# Designing a nanobody against a YdhG-like protein

The target is a YdhG-like domain-containing protein from Alphaproteobacteria.

Target sequence: MRPFDDPNVASAYEAFAADTRSGALDLRDLVFATAQELQPAVSVTEALRWGQPAYLSPKGTTIRLGGHTSARFALFVHCQTRLIGEFTSAFPGADRIDGNRAILFDEVGQIDPVRHGWLIARALTYHR

Starting nanobody, numbered sequentially rather than by an antibody scheme: EVQLVESGGGLVQPGGSLTLSCAASGFTEPVDLWAWYRQAPGKKRELVAYIYLEREIFYMKSVKGRFTISRDNAKNSVYLQMNSLRAEDTAVYYCAAIFFGPIAAYWGQGTLVTVSS

Co-folded model of the target and the binder:
Amino acid sequence: MRPFDDPNVASAYEAFAADTRSGALDLRDLVFATAQELQPAVSVTEALRWGQPAYLSPKGTTIRLGGHTSARFALFVHCQTRLIGEFTSAFPGADRIDGNRAILFDEVGQIDPVRHGWLIARALTYHR
Amino acid sequence: EVQLVESGGGLVQPGGSLTLSCAASGFTEPVDLWAWYRQAPGKKRELVAYIYLEREIFYMKSVKGRFTISRDNAKNSVYLQMNSLRAEDTAVYYCAAIFFGPIAAYWGQGTLVTVSS
């Protein structure tokens, strides 16, 4: 697991309910792994946005991780991007979706490093 | 245009073996990440294995030790060697080719594997 550089982000993870925290931490590891695997590799800044852990890149759009009223944990993207539409076209029927803004998870086993890594890669490079 | 052509599916008895193949054509760059997925009737499509470049390999728990993914960059192909097959492995198997610069995902048509006595 990648250490935290910002204690405010670490505190936000500690404040999650335990089942939210475990899934959000697994997605966090996937964000950093995906960024390192991109060609060229992408620098990711970890910060808080709207009180949630957020992941930013120079030519991307923001990813946020946290809880959701209808799921154990979620991967959030900016609702005005085409990301959810592109994702559901590439991987139809694979995920529970909240509008144009979130992929919903009910257990950590639902994280697919290829499929969700693809979405993360698209978000991190969205404005290229 | 990129095309993925899958082959090697069929009917096999439990304990048997099959090799699935998937070849890519019509692209100008090597595939970054090859993946095999499968979908049984009434089930969600699930990741079986992937190989990133030539060194990062993943297998789902139920196939680890029985299935082997490999790639041949000269032939732009990916393979899935499936040994010790079980009835639960019955599914349509799909290959996927993922590119990271620019980001793209392509799918094969699927090949049916049936494990039955």
């Amino acid at each position: 697991m990648r250490p935290f550089d910002d204690p405010n982000v670490a505190s936000a993870y500690e404040a999650f309910a335990a089942d939210t925290r475990s899934g959000a931490l697994d997605l966090r590891d996937l964000v950093f792994a995906t960024a390192q695997e991109l060609q060229p590799a992408v620098s990711v800044t970890e910060a808080l946005r709207w009180g949630q852990p957020a992941y930013l890149s120079p030519k991307g759009t923001t990813i946020r991780l946290g809880g959701h009223t209808s799921a154990r944990f979620a991967l959030f993207v900016h609702c005005q991007t085409r990301l959810i539409g592109e994702f559901t076209s590439a991987f139809p029927g694979a995920d529970r979706i909240d509008g144009n803004r979130a992929i919903l998870f009910d257990e950590v086993g639902q994280i697919d490093p290829v499929r969700h890594g693809w979405l993360i890669a698209r978000a991190l490079t969205y404005h290229r | 245009e990129v095309q993925l052509v899958e082959s090697g599916g069929g009917l096999v008895q439990p304990g048997g073996s099959l090799t699935l193949s998937c070849a890519a054509s019509g692209f100008t760059e090597p595939v970054d990440l090859w993946a095999w997925y499968r979908q049984a009737p009434g089930k969600k499509r699930e990741l079986v294995a992937y190989i990133y470049l030539e060194r990062e390999i993943f297998y789902m728990k139920s196939v680890k030790g029985r299935f082997t993914i490999s790639r041949d960059n000269a032939k732009n192909s990916v393979y899935l060697q499936m040994n010790s097959l079980r009835a639960e492995d019955t599914a349509v198997y799909y290959c996927a080719a993922i590119f990271f610069g620019p980001i793209a995902a392509y799918w094969g048509q699927g090949t049916l594997v049936t494990v039955s006595s």

All structures and effects on binding described here are computed estimates, and none has been tested by experiment.

## CDR3 and its neighbouring loops

Problem 1. What happens when the binder takes D32N/I98S/I103P, with one substitution in CDR1 and two in CDR3?

Solution. The variant is predicted to bind far worse, so the starting design remains the incumbent, the best so far. In that design, binder I98 rests against target V114 and W118, binder I103 lies on target W118 and R122, and binder D32 has no steady partner. The variant cannot be placed reliably. Serine removes hydrophobic surface and proline constrains the backbone, which makes the CDR3 changes plausible causes, although neither is tested alone.

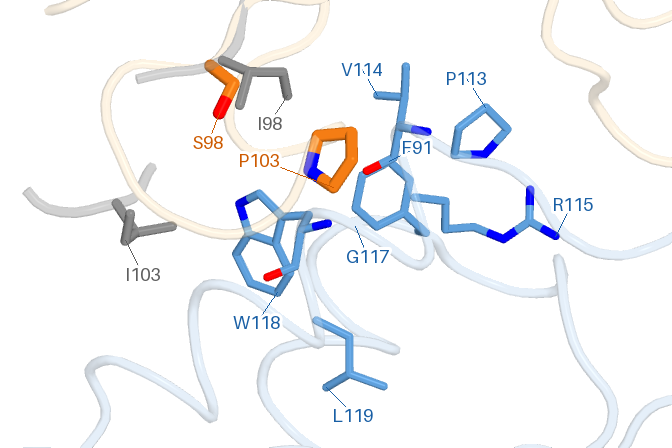
Binder I103P and I98S, overlaid on the earlier pose beside target F91, V114 and W118, with old side chains gray, new ones orange and target residues blue. Dashes in these pictures mark polar contacts in a single prediction; only those that persist from model to model count as bonds in the text.

Problem 2. How does the binder respond to P102G in CDR3?

Solution. This substitution is predicted to destabilize the complex and is dropped. Binder P102 makes no lasting contact with the target, yet with glycine there the binding arrangement becomes uncertain. Contacts do not explain this. Proline may help shape the loop for its neighbours, a job that flexible glycine would do poorly.

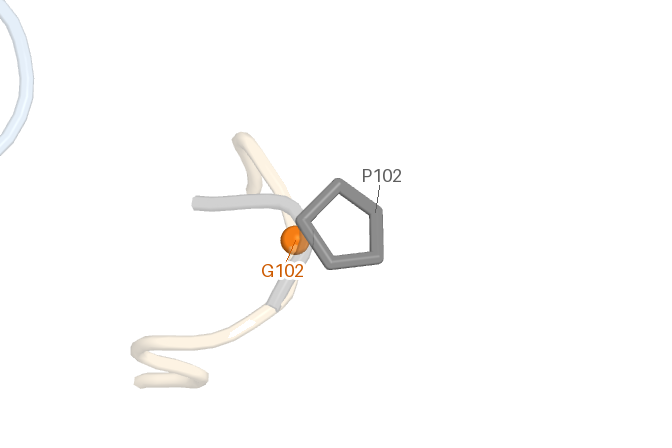
Binder P102G, overlaid on the earlier pose, with no target residue near enough to draw.

Problem 3. What does E56N, which removes a charge from the binder's CDR2, do?

Solution. It is predicted to be tolerated, with no clear gain, and the incumbent stays. Binder E56 sits near target E37, where the two negative charges should repel. Asparagine removes that conflict, but the nanobody also docks differently, with its N56 against target V114. The comparison therefore involves more than a single charge.

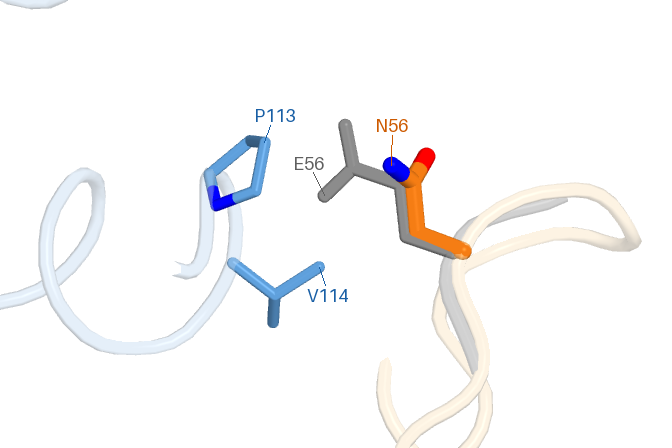
Binder E56N near target P113 and V114, with the old binder superimposed on the new pose.

Problem 4. What follows from P30I/A105P, which takes a proline out of the binder's CDR1 and puts one into CDR3?

Solution. The pair is predicted to be very damaging and is discarded. In the incumbent, binder A105 lies against target W118, while binder P30 has no steady contact. The variant has no dependable placement. Both changes could alter loop shape in this sequence, but the trial cannot assign the loss to either.

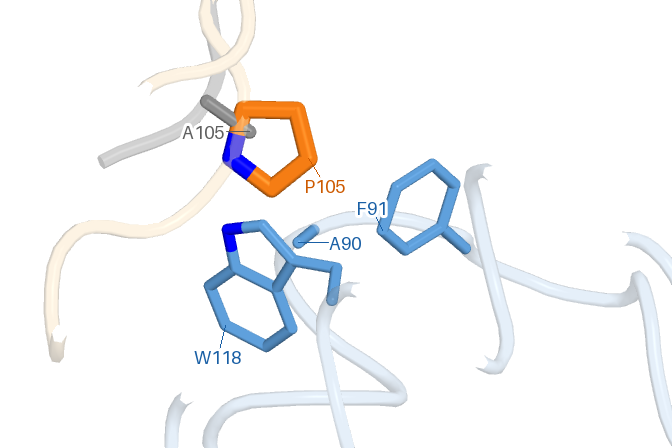
Binder A105P, overlaid on the earlier pose near target A90, F91 and W118.

Problem 5. How does the binder fare with L53Q/I103V/A105Y, spanning CDR2 and CDR3?

Solution. It is predicted to bind much worse, and the incumbent stands. Before the change, binder L53 only grazes target Q39, binder I103 and A105 both meet target W118, and I103 also reaches target R122. Afterwards, no convincing arrangement emerges. Shrinking one side chain beside the tryptophan while greatly enlarging another may spoil the fit, though the glutamine could also contribute.

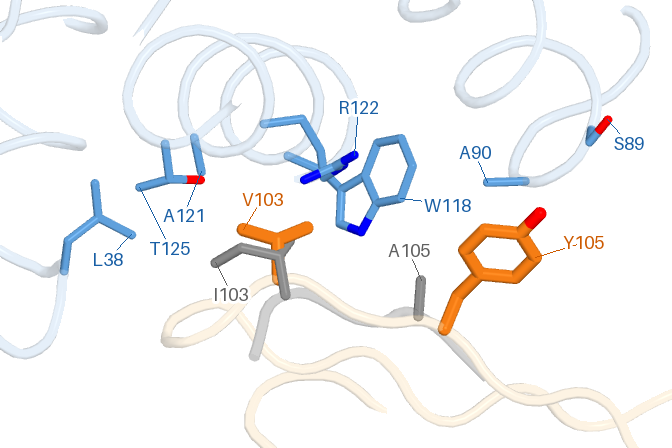
Binder I103V and A105Y, with target residues including A90, W118 and R122.

Problem 6. What is the effect of exchanging one hydrophobic side chain for another, with F100M in the binder's CDR3?

Solution. Methionine is predicted to destabilize the complex, so phenylalanine stays. Binder F100 presses against target L38, whereas the variant's position on the target is unclear. Hydrophobicity alone seems insufficient here: a broad, rigid ring may cover the leucine better than a flexible chain does.

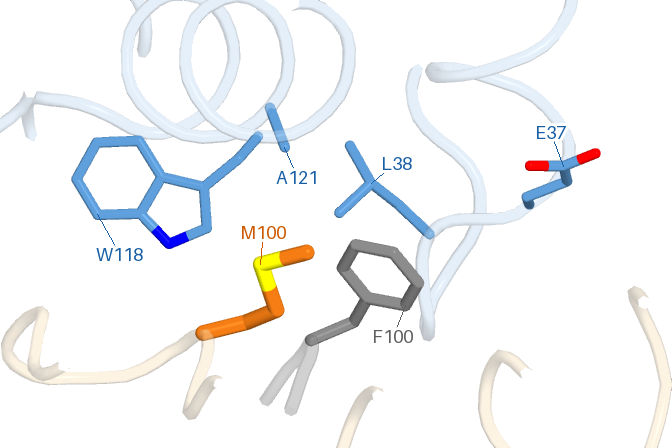
Binder F100M beside target E37, L38, W118 and A121.

Problem 7. What if the binder combines changes in CDR2 and CDR3 as E56N/A104G?

Solution. Predicted binding is essentially unchanged, and the pair is not adopted. As in trial 3, the nanobody docks differently, and its residue 56 leaves the like charge of target E37 to lie against target V114. Binder residue 104 only brushes target W118, whether it is alanine or glycine.

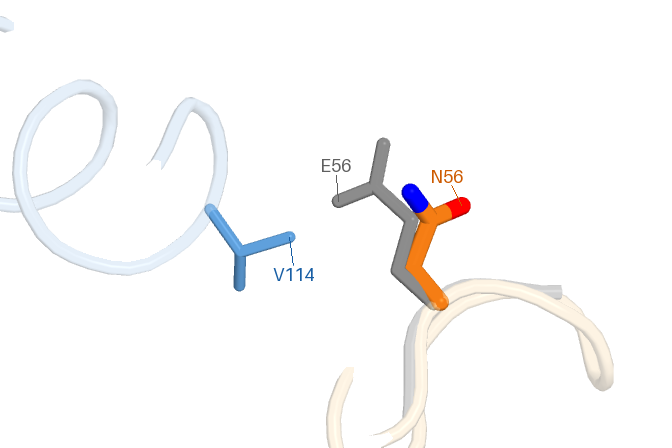
Binder E56N beside target V114, with the old binder superimposed on the new pose.

Problem 8. What comes of L33V/F100L, which shortens side chains in the binder's CDR1 and CDR3?

Solution. Together they are predicted to destabilize the complex severely, and neither is kept. In the incumbent, binder L33 meets target V114 and binder F100 meets target L38. The smaller replacements may leave gaps at both hydrophobic patches, but the variant's placement is too uncertain to show this.

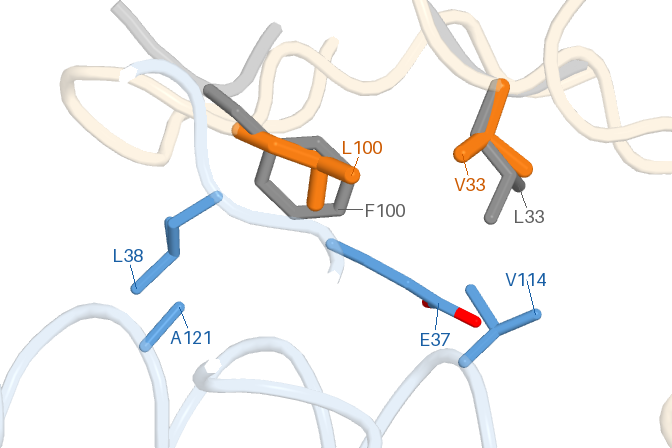
Binder F100L and L33V, overlaid on the earlier pose near target E37, L38, V114 and A121.

## Around target E37 and W118

Problem 9. How does D32N/L33I/E54S, in the binder's CDR1 and CDR2, compare with the incumbent?

Solution. This variant is predicted to bind better and becomes the incumbent. Binder S54 forms a hydrogen bond to target E37, where E54 had no steady contact. Binder N32 now grazes target E37 and Q39, and binder I33 preserves the packing on target V114. Elsewhere, binder F100 gains target E37 and binder A105 gains target F91, while framework residues Y37 and L47 lose their packing on target V114 and P113, respectively.

Removing two negative charges and offering a hydroxyl to the target's glutamate is a plausible explanation, although no single substitution can claim the gain.

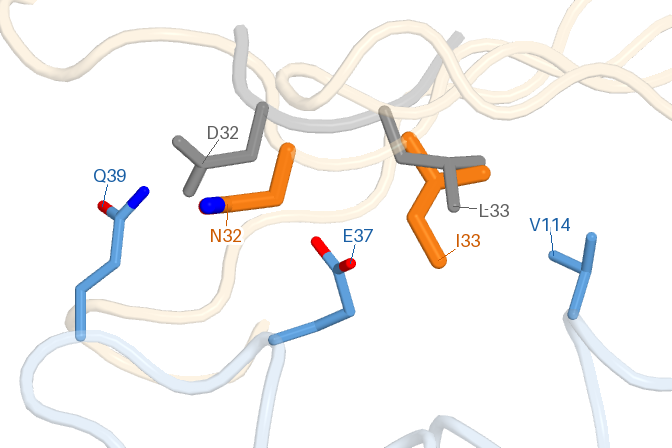
Binder L33I and D32N with target E37, Q39 and V114.

Problem 10. What does A104G, in the binder's CDR3, do by itself in this new background?

Solution. It is predicted to be advantageous and is carried forward. In the previous incumbent, the backbone of binder A104 hydrogen-bonds to target W118, whereas G104 makes only glancing contact with it. Losing a bond does not explain a gain. Glycine may let the loop settle more comfortably, though the neutral result of trial 7 suggests that any such benefit depends on context.

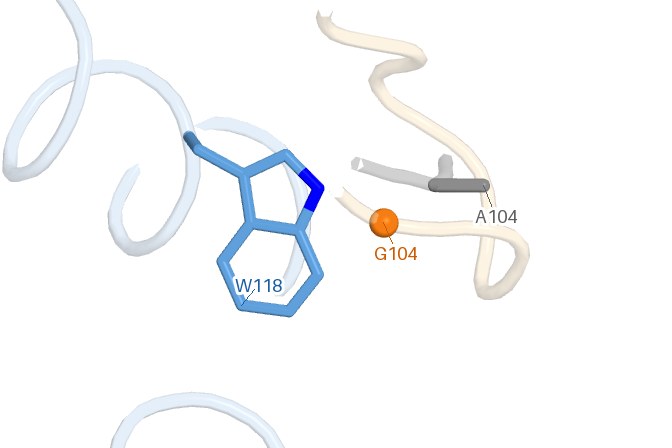
Binder A104G next to target W118.

Problem 11. What happens on adding P30I/E56N/I57T to the binder's CDR1 and CDR2?

Solution. The set is predicted to stabilize the complex, and all three join the incumbent. Binder E56 scarcely reaches target E37, but N56 hydrogen-bonds to it: an amide can donate a hydrogen bond where a charged carboxylate cannot. Binder positions 30 and 57 have no steady contact before or after. N56 is thus the likeliest contributor, though it is not isolated here and brought no clear gain in the starting design.

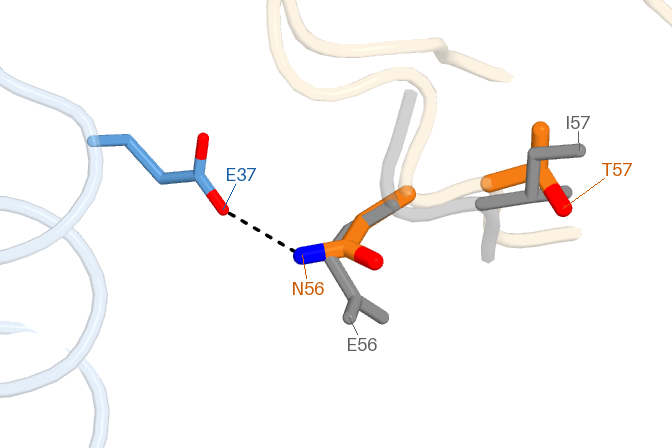
Binder E56N and I57T with target E37.

Problem 12. How does the complex respond to S54H in the binder's CDR2?

Solution. Histidine is predicted to be highly damaging, so serine is retained. The hydrogen bond from binder S54 to target E37 disappears, and H54 merely skims target Q36, E37 and Q39. Histidine can also donate hydrogen bonds, so the loss suggests that the size and geometry of the donor matter at this position.

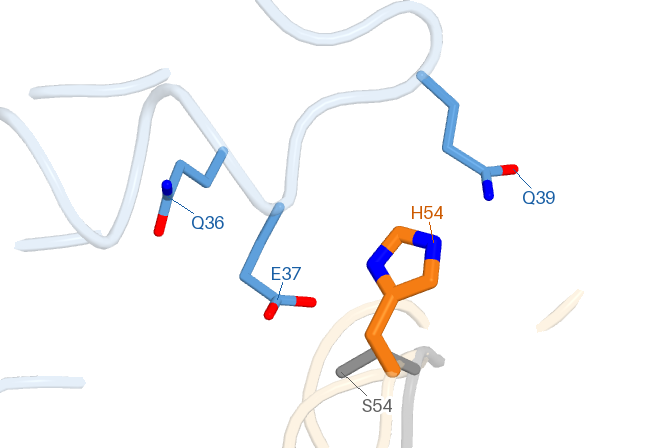
Binder S54H beside target Q36, E37 and Q39.

## CDR2 and CDR3 along the target's helices

Problem 13. What results from Y50H/A105P, in the binder's CDR2 and CDR3?

Solution. The pair is predicted to be advantageous, giving a new incumbent. Binder H50 lies against target P113 and V114, just as tyrosine did. Binder P105 keeps alanine's contact with target F91 and adds target A90, while binder W107 loses its packing on F91.

Proline's compact ring may suit this nonpolar patch, but its effect cannot be separated from histidine's. The incumbent now holds both P30I and A105P, the pair predicted to be very damaging in trial 4, so their effect appears to depend on the surrounding sequence.

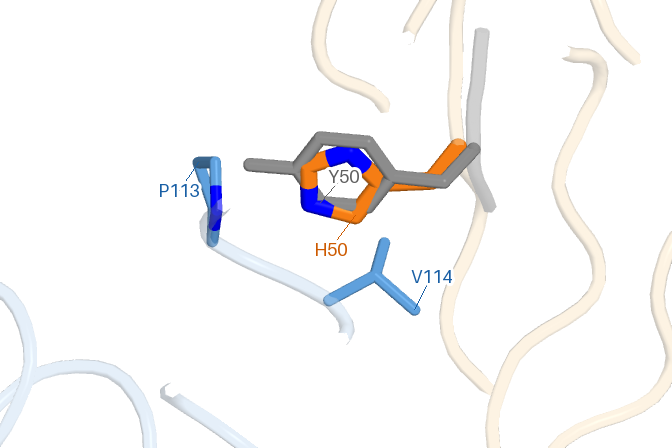
Binder Y50H with target P113 and V114.

Problem 14. Where does Y52N/N56Y/G101I, again in CDR2 and CDR3, leave the binder?

Solution. It is predicted to bind far worse, and the incumbent is unchanged. Binder N52 keeps tyrosine's packing on target E37 and adds a hydrogen bond, but binder Y56 loses the bond that N56 made to the same glutamate. Binder G101 lightly touches target W118 and R122, and I101 only the latter. Binder I98 also loses target F91, although binder A35, P105 and W107 gain contacts. The new interactions apparently fail to compensate, and the cause cannot be narrowed to one substitution.

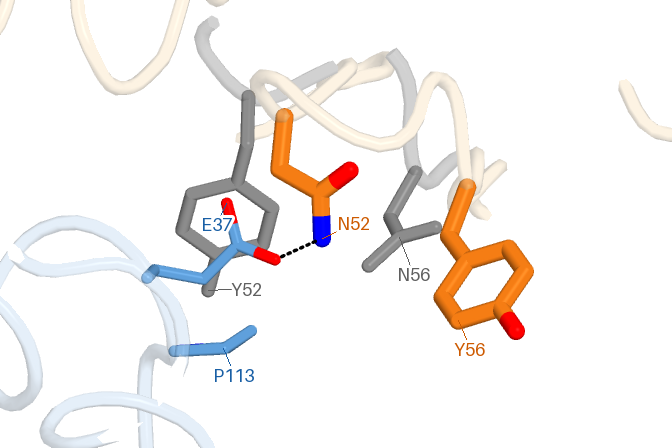
Binder Y52N and N56Y near target E37 and P113.

Problem 15. What if three binder side chains in CDR2 and CDR3 become smaller, through S54G/I98V/F100P?

Solution. The combination is predicted to destabilize the complex greatly and is set aside. Binder G54 lacks the hydroxyl that bonded to target E37. Binder V98 retains target W118 but gives up F91 and V114, and binder P100 loses phenylalanine's hold on target E37, L38 and A121. The backbone bond from binder F99 to target W118 also goes, as does the packing of binder I33. Despite some new contacts elsewhere, both the polar and the hydrophobic parts of the interface seem to be eroded.

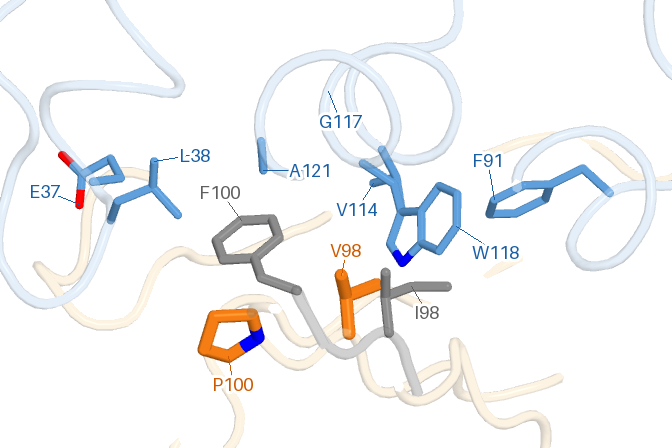
Binder F100P and I98V, with target residues including E37, L38, F91, V114 and W118.

Problem 16. How does S54H/I98D/P105W, in the same two binder loops, turn out?

Solution. It is predicted to be severely damaging and is not kept. In the incumbent, binder S54 bonds to target E37, binder I98 sits among target F91, V114 and W118, and binder P105 meets target A90 and F91. No reliable model of the new complex emerges. S54H is already unfavorable alone, and a charge in the hydrophobic cluster or a bulky tryptophan beside it could add to the cost.

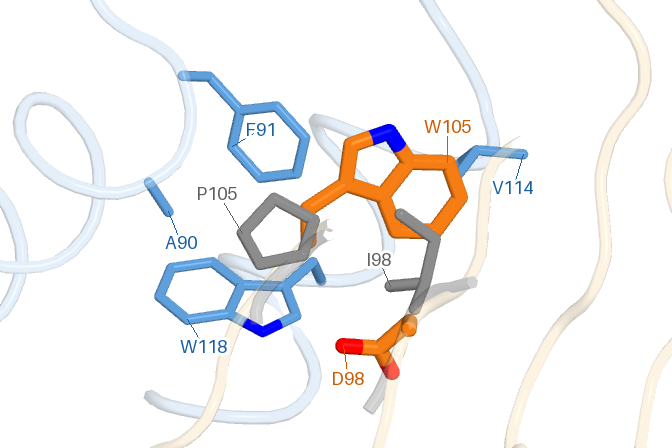
Binder I98D and P105W, overlaid on the earlier pose near target A90, F91, V114 and W118.

Problem 17. What does Y52R/S54D/F100I do, with two new charges in the binder's CDR2 and a branched side chain in CDR3?

Solution. The variant is predicted to bind much worse, so the incumbent holds. Binder R52 keeps the packing on target E37 and adds a salt bridge. However, binder D54 loses serine's hydrogen bond to that glutamate, which aspartate would be expected to repel, and binder N56 loses its bond too. Binder I100 still meets target E37 and L38 but no longer A121. Binder I33 and L53 lose packing, while P105 and W107 gain contacts. A salt bridge apparently cannot offset these combined losses.

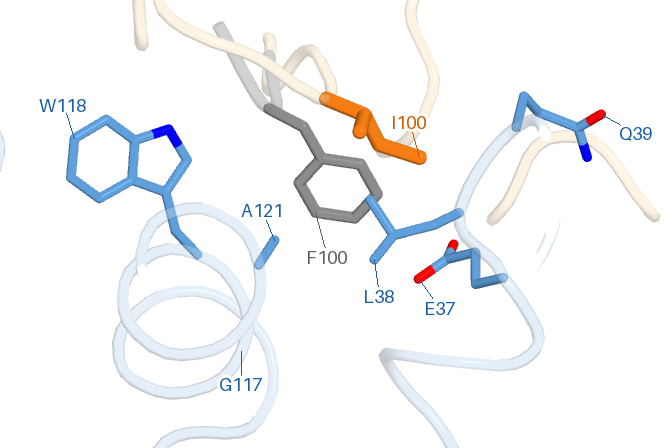
Binder F100I, with target residues including E37, L38, W118 and A121.

## The whole interface

The best design overall is the incumbent from trial 13. It carries P30I/D32N/L33I/Y50H/E54S/E56N/I57T/A104G/A105P and is predicted to bind far better than the starting nanobody, with a confidently modelled interface.

Final sequence: EVQLVESGGGLVQPGGSLTLSCAASGFTEIVNIWAWYRQAPGKKRELVAHIYLSRNTFYMKSVKGRFTISRDNAKNSVYLQMNSLRAEDTAVYYCAAIFFGPIGPYWGQGTLVTVSS

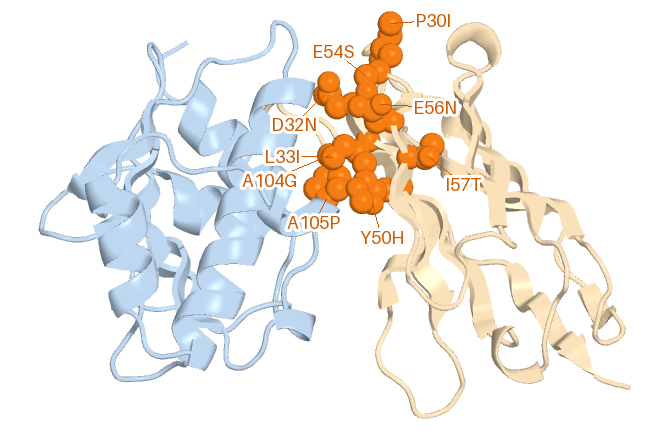
The final complex, with the target pale blue, the binder pale orange and side chains that differ from the start shown as orange spheres.

The predictions favor close hydrophobic packing from CDR3. Binder I98 spans target F91, V114 and W118, binder F100 covers target E37, L38 and A121, and the backbone of binder F99 bonds to target W118. Compact P105 in the binder fits against target A90 and F91. Nearby, binder I33, L47 and H50 gather around target V114, the last two also meeting target P113, and binder Y37 hydrogen-bonds to target D112.

Around target E37, the predictions favor small, neutral hydrogen-bond donors, namely binder S54 and N56. Binder Y52 packs against the same glutamate, and binder L53 against target Q39.

They argue against acidic binder residues facing target E37, histidine at binder position 54, and replacing binder F100 or loosening P102 to glycine. Smaller or polar residues at binder position 98 and large aromatics at 105 also look unfavorable, although that evidence comes only from combined substitutions. Glycine at 104 and proline at 105 belong to the favored design, but their predicted value depends on the rest of the binder and needs reassessing in each new background.